Designing an antibody Fv against a bacterial bAvd-like domain

The target is a bacterial bAvd-like domain-containing protein, or possibly one domain of it: MSCNVSHARAGDSPPSSGYAQPSPYATLLAKIEEVEAYTHTVLQQYPKIERYALCADIRAALANIQRLSIVAWKRYHKKTTLQDLDVEIEVLRMWIRKSLRLKYITPRRYEIWVRHVNEIGRMVGGWLKAAR

The starting antibody Fv: VH: EVQLVESGGGLVQPGGSLRLSCAASGFTLSKYDMHWVRQAPGKGLEWVAEFILFLSLTYYADSVKGRFTISADTSKNTAYLQMNSLRAEDTAVYYCARDLGPVFGPGDYFGFEYWGQGTLVTVSS VL: DIQMTQSPSSLSASVGDRVTITCRASQSISSNLAWYQQKPGKAPKLLIYSASTLQSGVPSRFSGSRSGTDFTLTISSLQPEDFATYYCQQYYYIPDTFGQGTKVEIK

Backbone model:
Amino acid sequence: MSCNVSHARAGDSPPSSGYAQPSPYATLLAKIEEVEAYTHTVLQQYPKIERYALCADIRAALANIQRLSIVAWKRYHKKTTLQDLDVEIEVLRMWIRKSLRLKYITPRRYEIWVRHVNEIGRMVGGWLKAAR
Amino acid sequence: EVQLVESGGGLVQPGGSLRLSCAASGFTLSKYDMHWVRQAPGKGLEWVAEFILFLSLTYYADSVKGRFTISADTSKNTAYLQMNSLRAEDTAVYYCARDLGPVFGPGDYFGFEYWGQGTLVTVSS
Amino acid sequence: DIQMTQSPSSLSASVGDRVTITCRASQSISSNLAWYQQKPGKAPKLLIYSASTLQSGVPSRFSGSRSGTDFTLTISSLQPEDFATYYCQQYYYIPDTFGQGTKVEIK
């Protein structure tokens, strides 16, 4: 689904050569949107007491990830922004771990959610290695 | 003084539509989470929908999802419940009720302190 | 969804009686339970929140308690104005859910 980025099927692209690839930023932003949608469904299951606490913290981390991804897209010099983005991804992982510790999510849901977040982390990590 | 006043109830045929209003006074609607709760004649209370205005989030009971839409007009300090494809089982008194909002912080939930007086919706041929 | 099992569904009592109404939650809701009183043709009135905290203006003869997922509303000495239907409500999870009600009638 996500970053099987080594190839995508479009029209006669059935082979892996000779077709256009999505922009790296389009791929990243699409994955963030997917994570946001998944996160929305997960947070519905949290107790109401967390609505303006842990749930808000998770939404804020994800919003910062989205914002920093757009900043990285638009800036000429990207390294600091990508480093900040990498930090915010780790902050989101921390809140997801807290959700597991508080038993608001099952271990299975934790695994799925972290898998989605890790796809973002791998894209950002690759870009950090390439940034000057 | 906090007040909630529902209006818009009436008699409607199955498949018809109604829009209920919940006019709030004595508080700013956008600072609170708002609910619709209904009660069929001689029956208990059933939660219908919630509007978390500050977050622009809505939740619906399965029995009404896809047919009812909650909204608000902050300039009129009024919440709405648009009811489409009405069925006989939707016959009830509809209440709006105020819950906590973002200004009360975590841990300050205490049920619904303020309710409107209700508006009757009758769905029959 | 959290099921709230309220009992009894009705009871008859005399002025001065001690009345006990119970609700059981199908899973933990912490202490996020409210009790309401409703008289015919009126909106519900909040009596107790957080399982045991008395709402402002509610007479002290009303009290609430929790043991695990079991919750109890007690009226220590029933008064004429207490003949009504009582509902519990959990507000810990969405959707908020209510017990089916307990009608308290004059004997």
């Amino acid at each position: 689904m996500s970053c099987n980025v080594s190839h995508a099927r479009a029209g006669d692209s059935p082979p892996s050569s000779g077709y256009a690839q999505p922009s790296p930023y389009a791929t990243l932003l699409a994955k963030i949107e997917e994570v946001e949608a998944y996160t929305h469904t997960v947070l519905q299951q949290y107790p109401k007491i967390e609505r303006y606490a842990l749930c808000a913290d998770i939404r804020a981390a994800l919003a910062n990830i989205q914002r920093l991804s757009i900043v990285a897209w638009k800036r000429y010099h990207k390294k600091t922004t990508l480093q900040d983005l990498d930090v915010e991804i780790e902050v989101l992982r921390m809140w997801i771990r807290k959700s597991l510790r508080l038993k608001y999510i099952t271990p299975r849901r934790y695994e799925i959610w972290v898998r989605h977040v890790n796809e973002i982390g791998r894209m950002v990590g690759g870009w950090l290695k390439a940034a000057r | 003084e906090v007040q909630l006043v529902e209006s818009g109830g009436g008699l409607v045929q199955p498949g018809g539509s109604l829009r209920l209003s919940c006019a709030a006074s004595g508080f700013t609607l956008s600072k609170y989470d708002m609910h619709w709760v209904r009660q069929a004649p001689g029956k208990g209370l059933e939660w219908v929908a919630e509007f978390i205005l500050f977050l622009s989030l809505t939740y619906y009971a399965d029995s009404v999802k896809g047919r009812f839409t909650i909204s608000a007009d902050t300039s009129k300090n009024t919440a709405y419940l648009q009811m489409n494809s009405l069925r006989a089982e939707d016959t009830a008194v509809y209440y709006c009720a105020r819950d906590l909002g973002p200004v009360f912080g975590p841990g300050d939930y205490f049920g619904f302190e303020y309710w409107g007086q209700g508006t009757l919706v009758t769905v029959s041929s | 969804d959290i099921q709230m099992t309220q009992s009894p569904s009705s009871l008859s009592a005399s002025v001065g009686d001690r009345v006990t109404i119970t609700c059981r939650a199908s899973q933990s809701i912490s202490s996020n339970l409210a009790w309401y009183q409703q008289k015919p043709g009126k909106a519900p009135k909040l009596l107790i929140y957080s399982a045991s905290t008395l709402q402002s203006g509610v007479p002290s003869r009303f009290s609430g308690s929790r043991s695990g997922t079991d919750f109890t509303l007690t009226i220590s000495s029933l008064q004429p104005e207490d003949f009504a239907t009582y509902y519990c409500q959990q507000y810990y999870y969405i959707p908020d859910t209510f017990g089916q009600g307990t009608k308290v009638e004059i004997k």

The site is a mostly helical patch of the target, made up of Q44, Q45, K48, I49, R51, Y52, A56 and R59, with Y46 and P47 in a loop. Antibody residues carry the prefix H: (heavy chain) or L: (light chain), while target residues have none. Numbering runs sequentially along each chain, without a standard antibody scheme. All structures and binding outcomes here are computational estimates, and none has been measured. The starting design, which has no dependable predicted position on the target, serves as the first running best.

Step 1. L:Y92G removes a tyrosine side chain from CDR-L3. With the starting complex so uncertain, no contacts can be assigned to the old residue. Predicted affinity decreases, and the starting design remains the running best. The variant also fails to settle on the target, so contacts cannot explain the result. Glycine may make the loop too flexible.

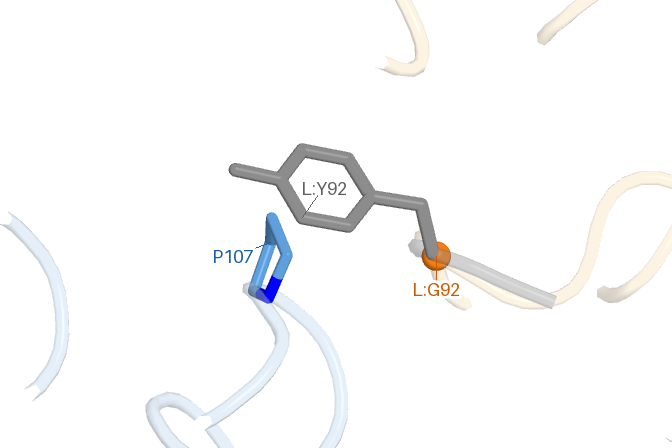
L:Y92G near the target's P107, with the old binder overlaid on the new pose and, as in all close-ups, the old side chain gray, the new one orange and target residues blue. In every panel, a dashed line is a polar contact in that particular model; the text follows the consensus of the predictions, so the two can differ.

Step 2. H:I52L replaces a CDR-H2 isoleucine, likewise without assignable contacts, with its isomer. This design is predicted to bind more tightly and becomes the running best. A credible complex now emerges, with H:L52 resting against R51. Leucine branches farther from the backbone than isoleucine, which may let it fit better along the arginine's hydrocarbon stem.

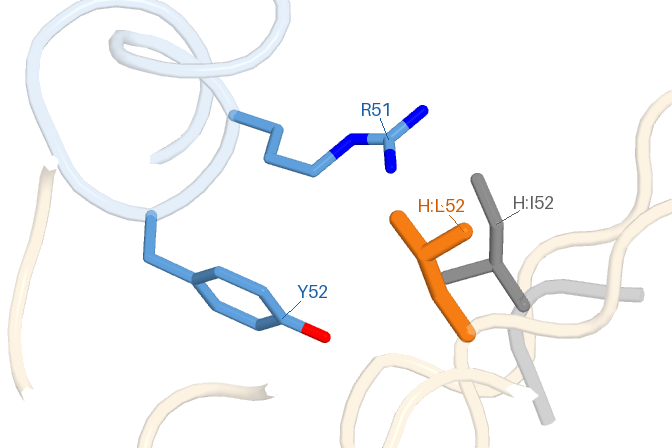
H:I52L beside the target's R51 and Y52.

Step 3. H:E50Q+H:Y109W changes a CDR-H2 glutamate that forms a salt bridge with R51 and a CDR-H3 tyrosine that lies against K48 and R51. The result is a large predicted loss, and neither substitution is kept. The variant has no reliable placement. Glutamine cannot supply the negative charge that pairs with R51, and tryptophan may crowd the same area, but their effects cannot be separated.

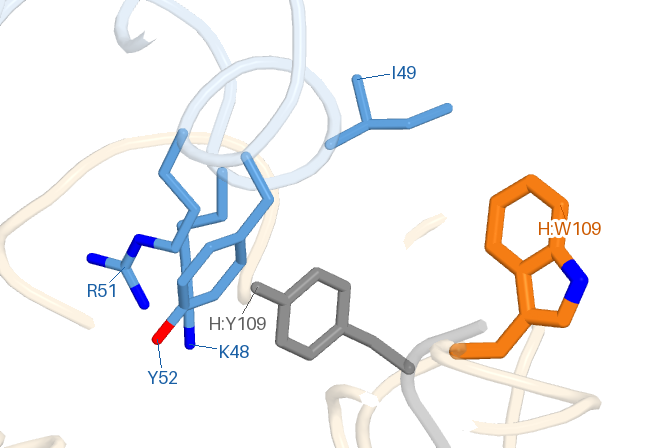
H:Y109W with the target's K48, I49, R51 and Y52, the variant overlaid on the earlier design's pose.

Step 4. H:P106Q replaces a CDR-H3 proline that sits against A53. The substitution is expected to help, and it joins the running best. H:Q106 makes no lasting contact with the target, and H:Y109 stops packing against R51, so the contacts do not account for the predicted gain. One possibility is that removing proline's backbone constraint lets the loop take a more suitable shape.

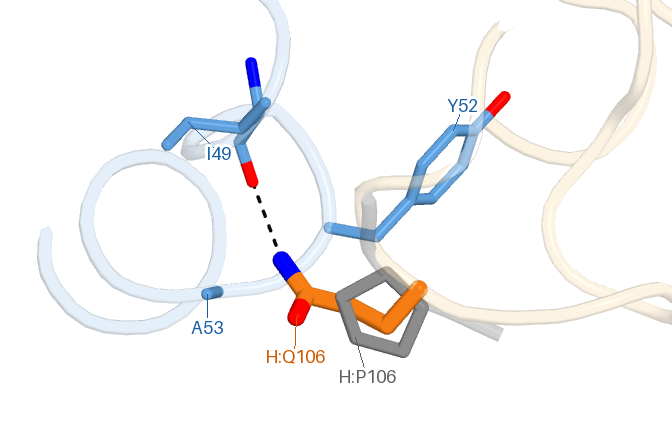
H:P106Q near the target's I49, Y52 and A53, with the old binder overlaid on the new pose.

Step 5. H:L52E+H:Y109W alters the leucine against R51 and the tyrosine that now rests on K48. Predicted affinity decreases sharply, leaving the running best unchanged. The model can no longer place the antibody with confidence. An acid near an arginine looks attractive, but H:52 may need to offer a nonpolar surface instead. H:Y109W is also suspect, having appeared in step 3, although it is never tested alone.

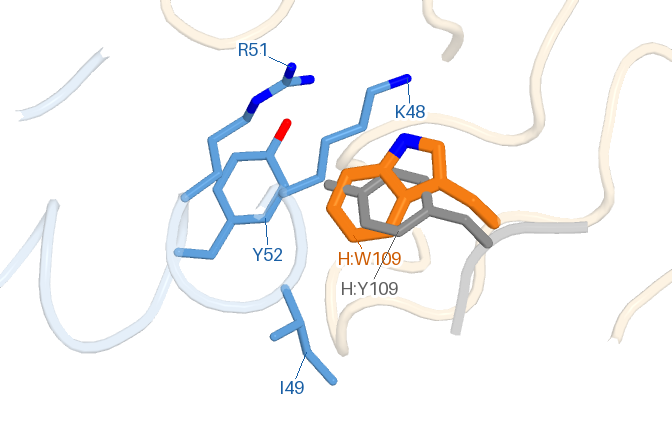
H:Y109W among the target's K48, I49, R51 and Y52.

Step 6. L:Y91D puts an acid in place of a CDR-L3 tyrosine that only grazes K48. Predicted affinity is essentially unchanged, and the substitution is not adopted. The aspartate also just brushes K48, without forming a salt bridge. Elsewhere, H:F110 gains packing against K48 and I49, while H:P102 loses its contact with Y52 and H:Y109 its contact with K48. These shifts may roughly cancel.

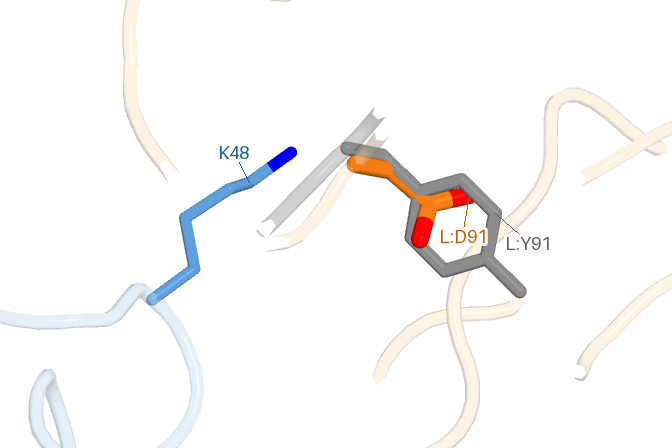
L:Y91D next to the target's K48.

Step 7. L:Y92Q returns to the tyrosine of step 1, which in the running best lies against P47 and makes a backbone-to-backbone hydrogen bond with K48. The variant is predicted to bind about as well, so the tyrosine stays. Glutamine preserves both interactions. The hydrogen bond needs no particular side chain, and an aromatic ring seems unnecessary for covering P47. Together with the earlier glycine result, this suggests that having a side chain here matters more than its exact identity.

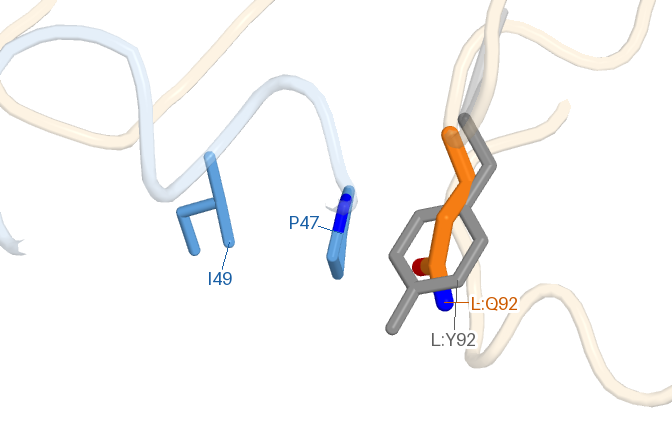
L:Y92Q with the target's P47 and I49.

Step 8. L:Y91Q tries a neutral amide in place of the tyrosine at the edge of K48. This substitution is expected to hurt and is set aside. Glutamine remains in only marginal contact with K48, and H:V103 gains packing against Y52. Nothing in these contacts explains the predicted loss.

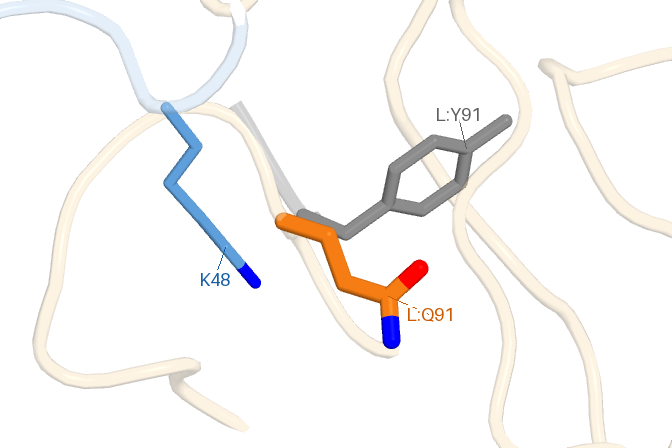
L:Y91Q beside the target's K48.

Step 9. H:L55I+H:Y59D changes two CDR-H2 residues. The leucine leans on Y52, while the tyrosine packs against Q44 and hydrogen-bonds to R59. The pair is predicted to bind much more weakly and is dropped. No convincing complex remains. Aspartate may be too short to replace the tyrosine's interactions, and isoleucine's branching may fit poorly beside Y52. Either or both could be responsible.

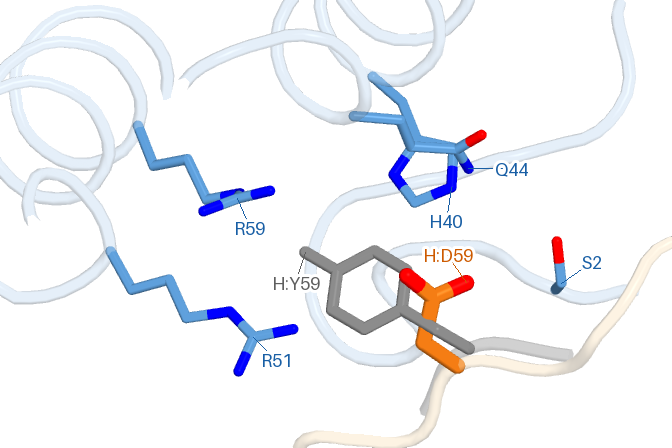
H:Y59D with the target's S2, H40, Q44, R51 and R59, the variant overlaid on the earlier design's pose.

Step 10. L:Y91F removes just the hydroxyl from the tyrosine that skims K48. A large predicted loss follows, so L:Y91 is retained. The antibody's position becomes uncertain, which such slight target contact does not explain. Aspartate is tolerated here, glutamine is unfavorable, and phenylalanine is more so. Polarity may matter for supporting the antibody's own loops, but it is evidently not enough by itself.

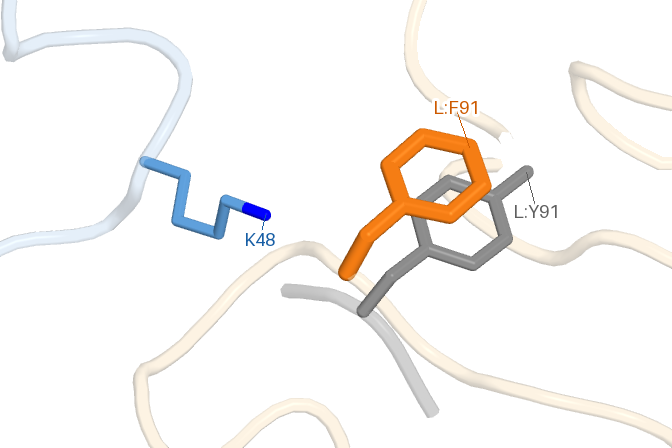
L:Y91F near the target's K48.

Step 11. H:L55F+H:D99Q replaces the leucine against Y52 and a CDR-H3 aspartate that scarcely reaches K48. Predicted affinity increases, and both substitutions enter the running best. H:F55 spreads across R51, Y52 and A56, while H:Q99 remains peripheral to K48. H:Y59 gains packing against R51 but loses its hydrogen bond to R59. H:P102 now meets I49, and H:Y109 hydrogen-bonds to R51. The broader ring plausibly covers the helix better than leucine does, though the credit belongs to the pair.

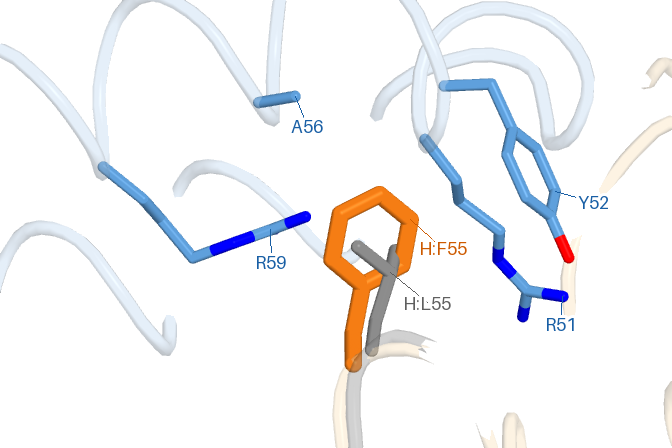
H:L55F with the target's R51, Y52, A56 and R59.

Step 12. H:V103L+H:F110Y modifies CDR-H3 at a valine that now touches Y52 and a phenylalanine with no persistent target contact. Together they give a predicted gain, and this design becomes the running best. H:L103 still packs against Y52, and H:Y110 makes no stable contact with the target. The longer leucine might fit the ring more snugly, or the added hydroxyl might steady the loop, but the contacts do not settle the question.

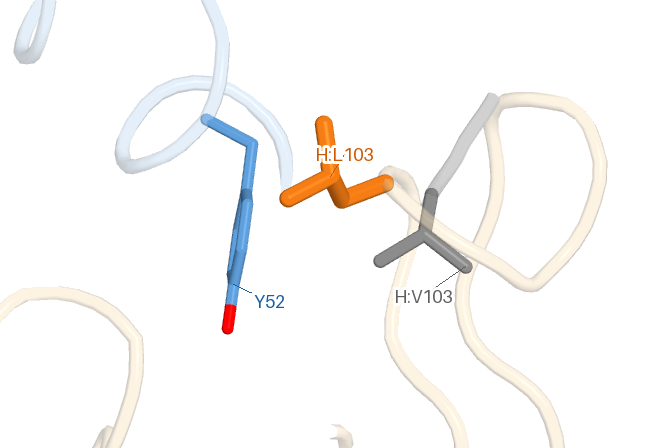
H:V103L beside the target's Y52.

Step 13. H:F55I+H:Y109F changes the phenylalanine lying on Y52 and A56, along with the tyrosine that packs against K48, I49 and Y52 and hydrogen-bonds to R51. Predicted affinity decreases steeply, and the pair is not carried forward. H:I55 reaches Y52 but not A56. H:F109 lies against K48, R51 and Y52, without the I49 contact or the hydrogen bond. H:Y59 regains its hydrogen bond to R59 but stops packing against R51, while H:P102 loses I49 and H:L103 loses Y52. The smaller side chain at H:55, the missing hydroxyl at H:109, or both may loosen the surrounding interface.

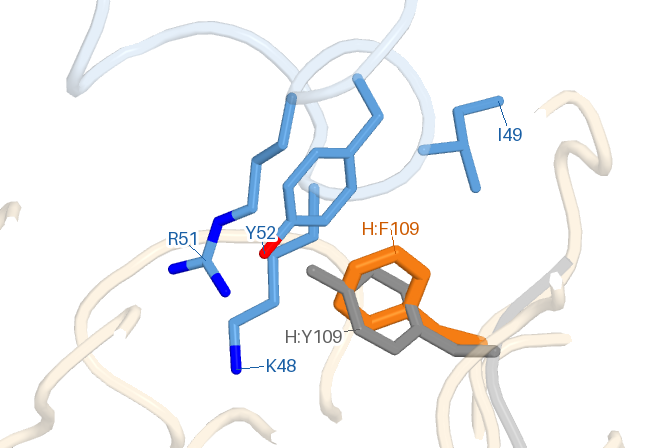
H:Y109F among the target's K48, I49, R51 and Y52.

Step 14. H:L52R+L:D96T replaces the leucine now nestled against R51 and Y52, and a CDR-L3 aspartate that forms a salt bridge with K48. This combination is expected to hurt badly, so the running best stands. The prediction no longer settles on a binding position. The substitutions add a positive charge beside R51 and remove the negative partner of K48. Both seem ill suited to this basic patch, though neither is isolated.

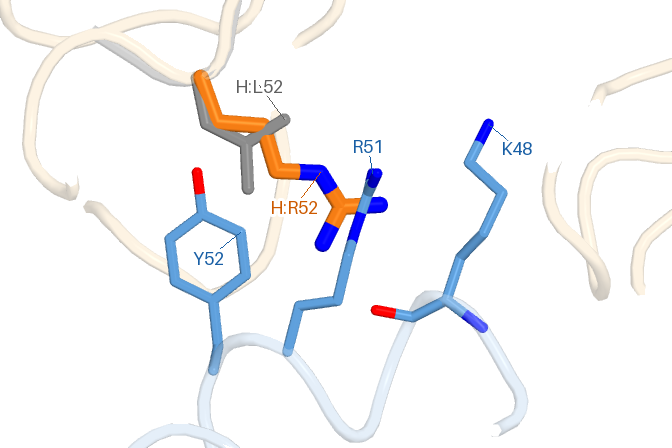
H:L52R with the target's K48, R51 and Y52, the variant overlaid on the earlier design's pose.

Step 15. H:F55Y+H:P102L adds a hydroxyl to the ring against Y52 and A56, and replaces a CDR-H3 proline that rests on I49 and Y52. The variant is predicted to bind far more weakly and is discarded. H:Y55 contacts Y52 and R59 but leaves A56, and H:L102 only brushes Y52. H:D108 loses its packing against I49, H:Y59 its packing against R51, and H:Y109 its hydrogen bond to R51. The hydroxyl may displace the ring, or losing proline may reshape CDR-H3, and the two explanations cannot be told apart.

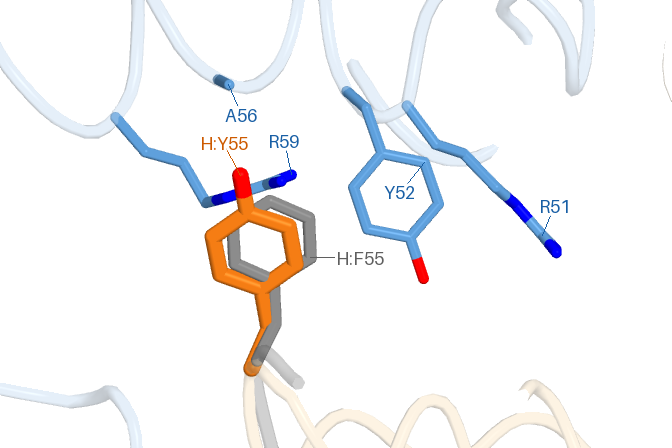
H:F55Y with the target's R51, Y52, A56 and R59, the old binder overlaid on the new pose.

The best design overall comes from step 12 and carries H:I52L+H:L55F+H:D99Q+H:V103L+H:P106Q+H:F110Y, with the light chain unchanged. It is predicted to bind much more tightly than the starting design, although confidence in its modelled interface is only moderate.

The final sequence: VH: EVQLVESGGGLVQPGGSLRLSCAASGFTLSKYDMHWVRQAPGKGLEWVAEFLLFFSLTYYADSVKGRFTISADTSKNTAYLQMNSLRAEDTAVYYCARQLGPLFGQGDYYGFEYWGQGTLVTVSS VL: DIQMTQSPSSLSASVGDRVTITCRASQSISSNLAWYQQKPGKAPKLLIYSASTLQSGVPSRFSGSRSGTDFTLTISSLQPEDFATYYCQQYYYIPDTFGQGTKVEIK

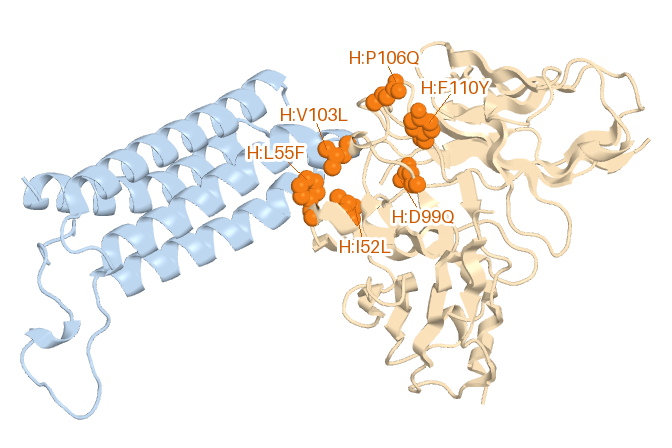
The whole final complex, with the target pale blue, the binder pale orange and the side chains that differ from the start shown as orange spheres.

The predictions favor a binder that surrounds K48, R51 and Y52 with both acidic and nonpolar groups. H:D33 and H:E50 form salt bridges with R51, and L:D96 does so with K48. H:D33 also packs against Y52 and hydrogen-bonds to it. Leucines at H:52 and H:103, phenylalanine at H:55 and proline at H:102 cover Y52 and its neighbors. Tyrosine at H:109 offers a ring to K48, I49 and Y52 and a hydrogen bond to R51.

Around this center, H:Y59 lies against Q44 and R51, H:L57 against R59, and H:D108 against I49. CDR-L3 covers Y46, P47 and K48 through L:Y92, L:Y93 and L:I94. Tyrosine or glutamine suits L:92, and glutamine is preferred to proline at H:106 despite making no lasting target contact.

The predictions argue against glycine at L:92 and glutamine or phenylalanine at L:91. They also disfavor designs that neutralize H:E50 or L:D96, put a charge at H:52, use isoleucine or tyrosine at H:55, or replace H:Y59, H:P102 or H:Y109, though all of these warnings come from paired substitutions. Overall, the predictions favor keeping the acids that already pair with K48 and R51 and fitting nonpolar side chains closely around Y52.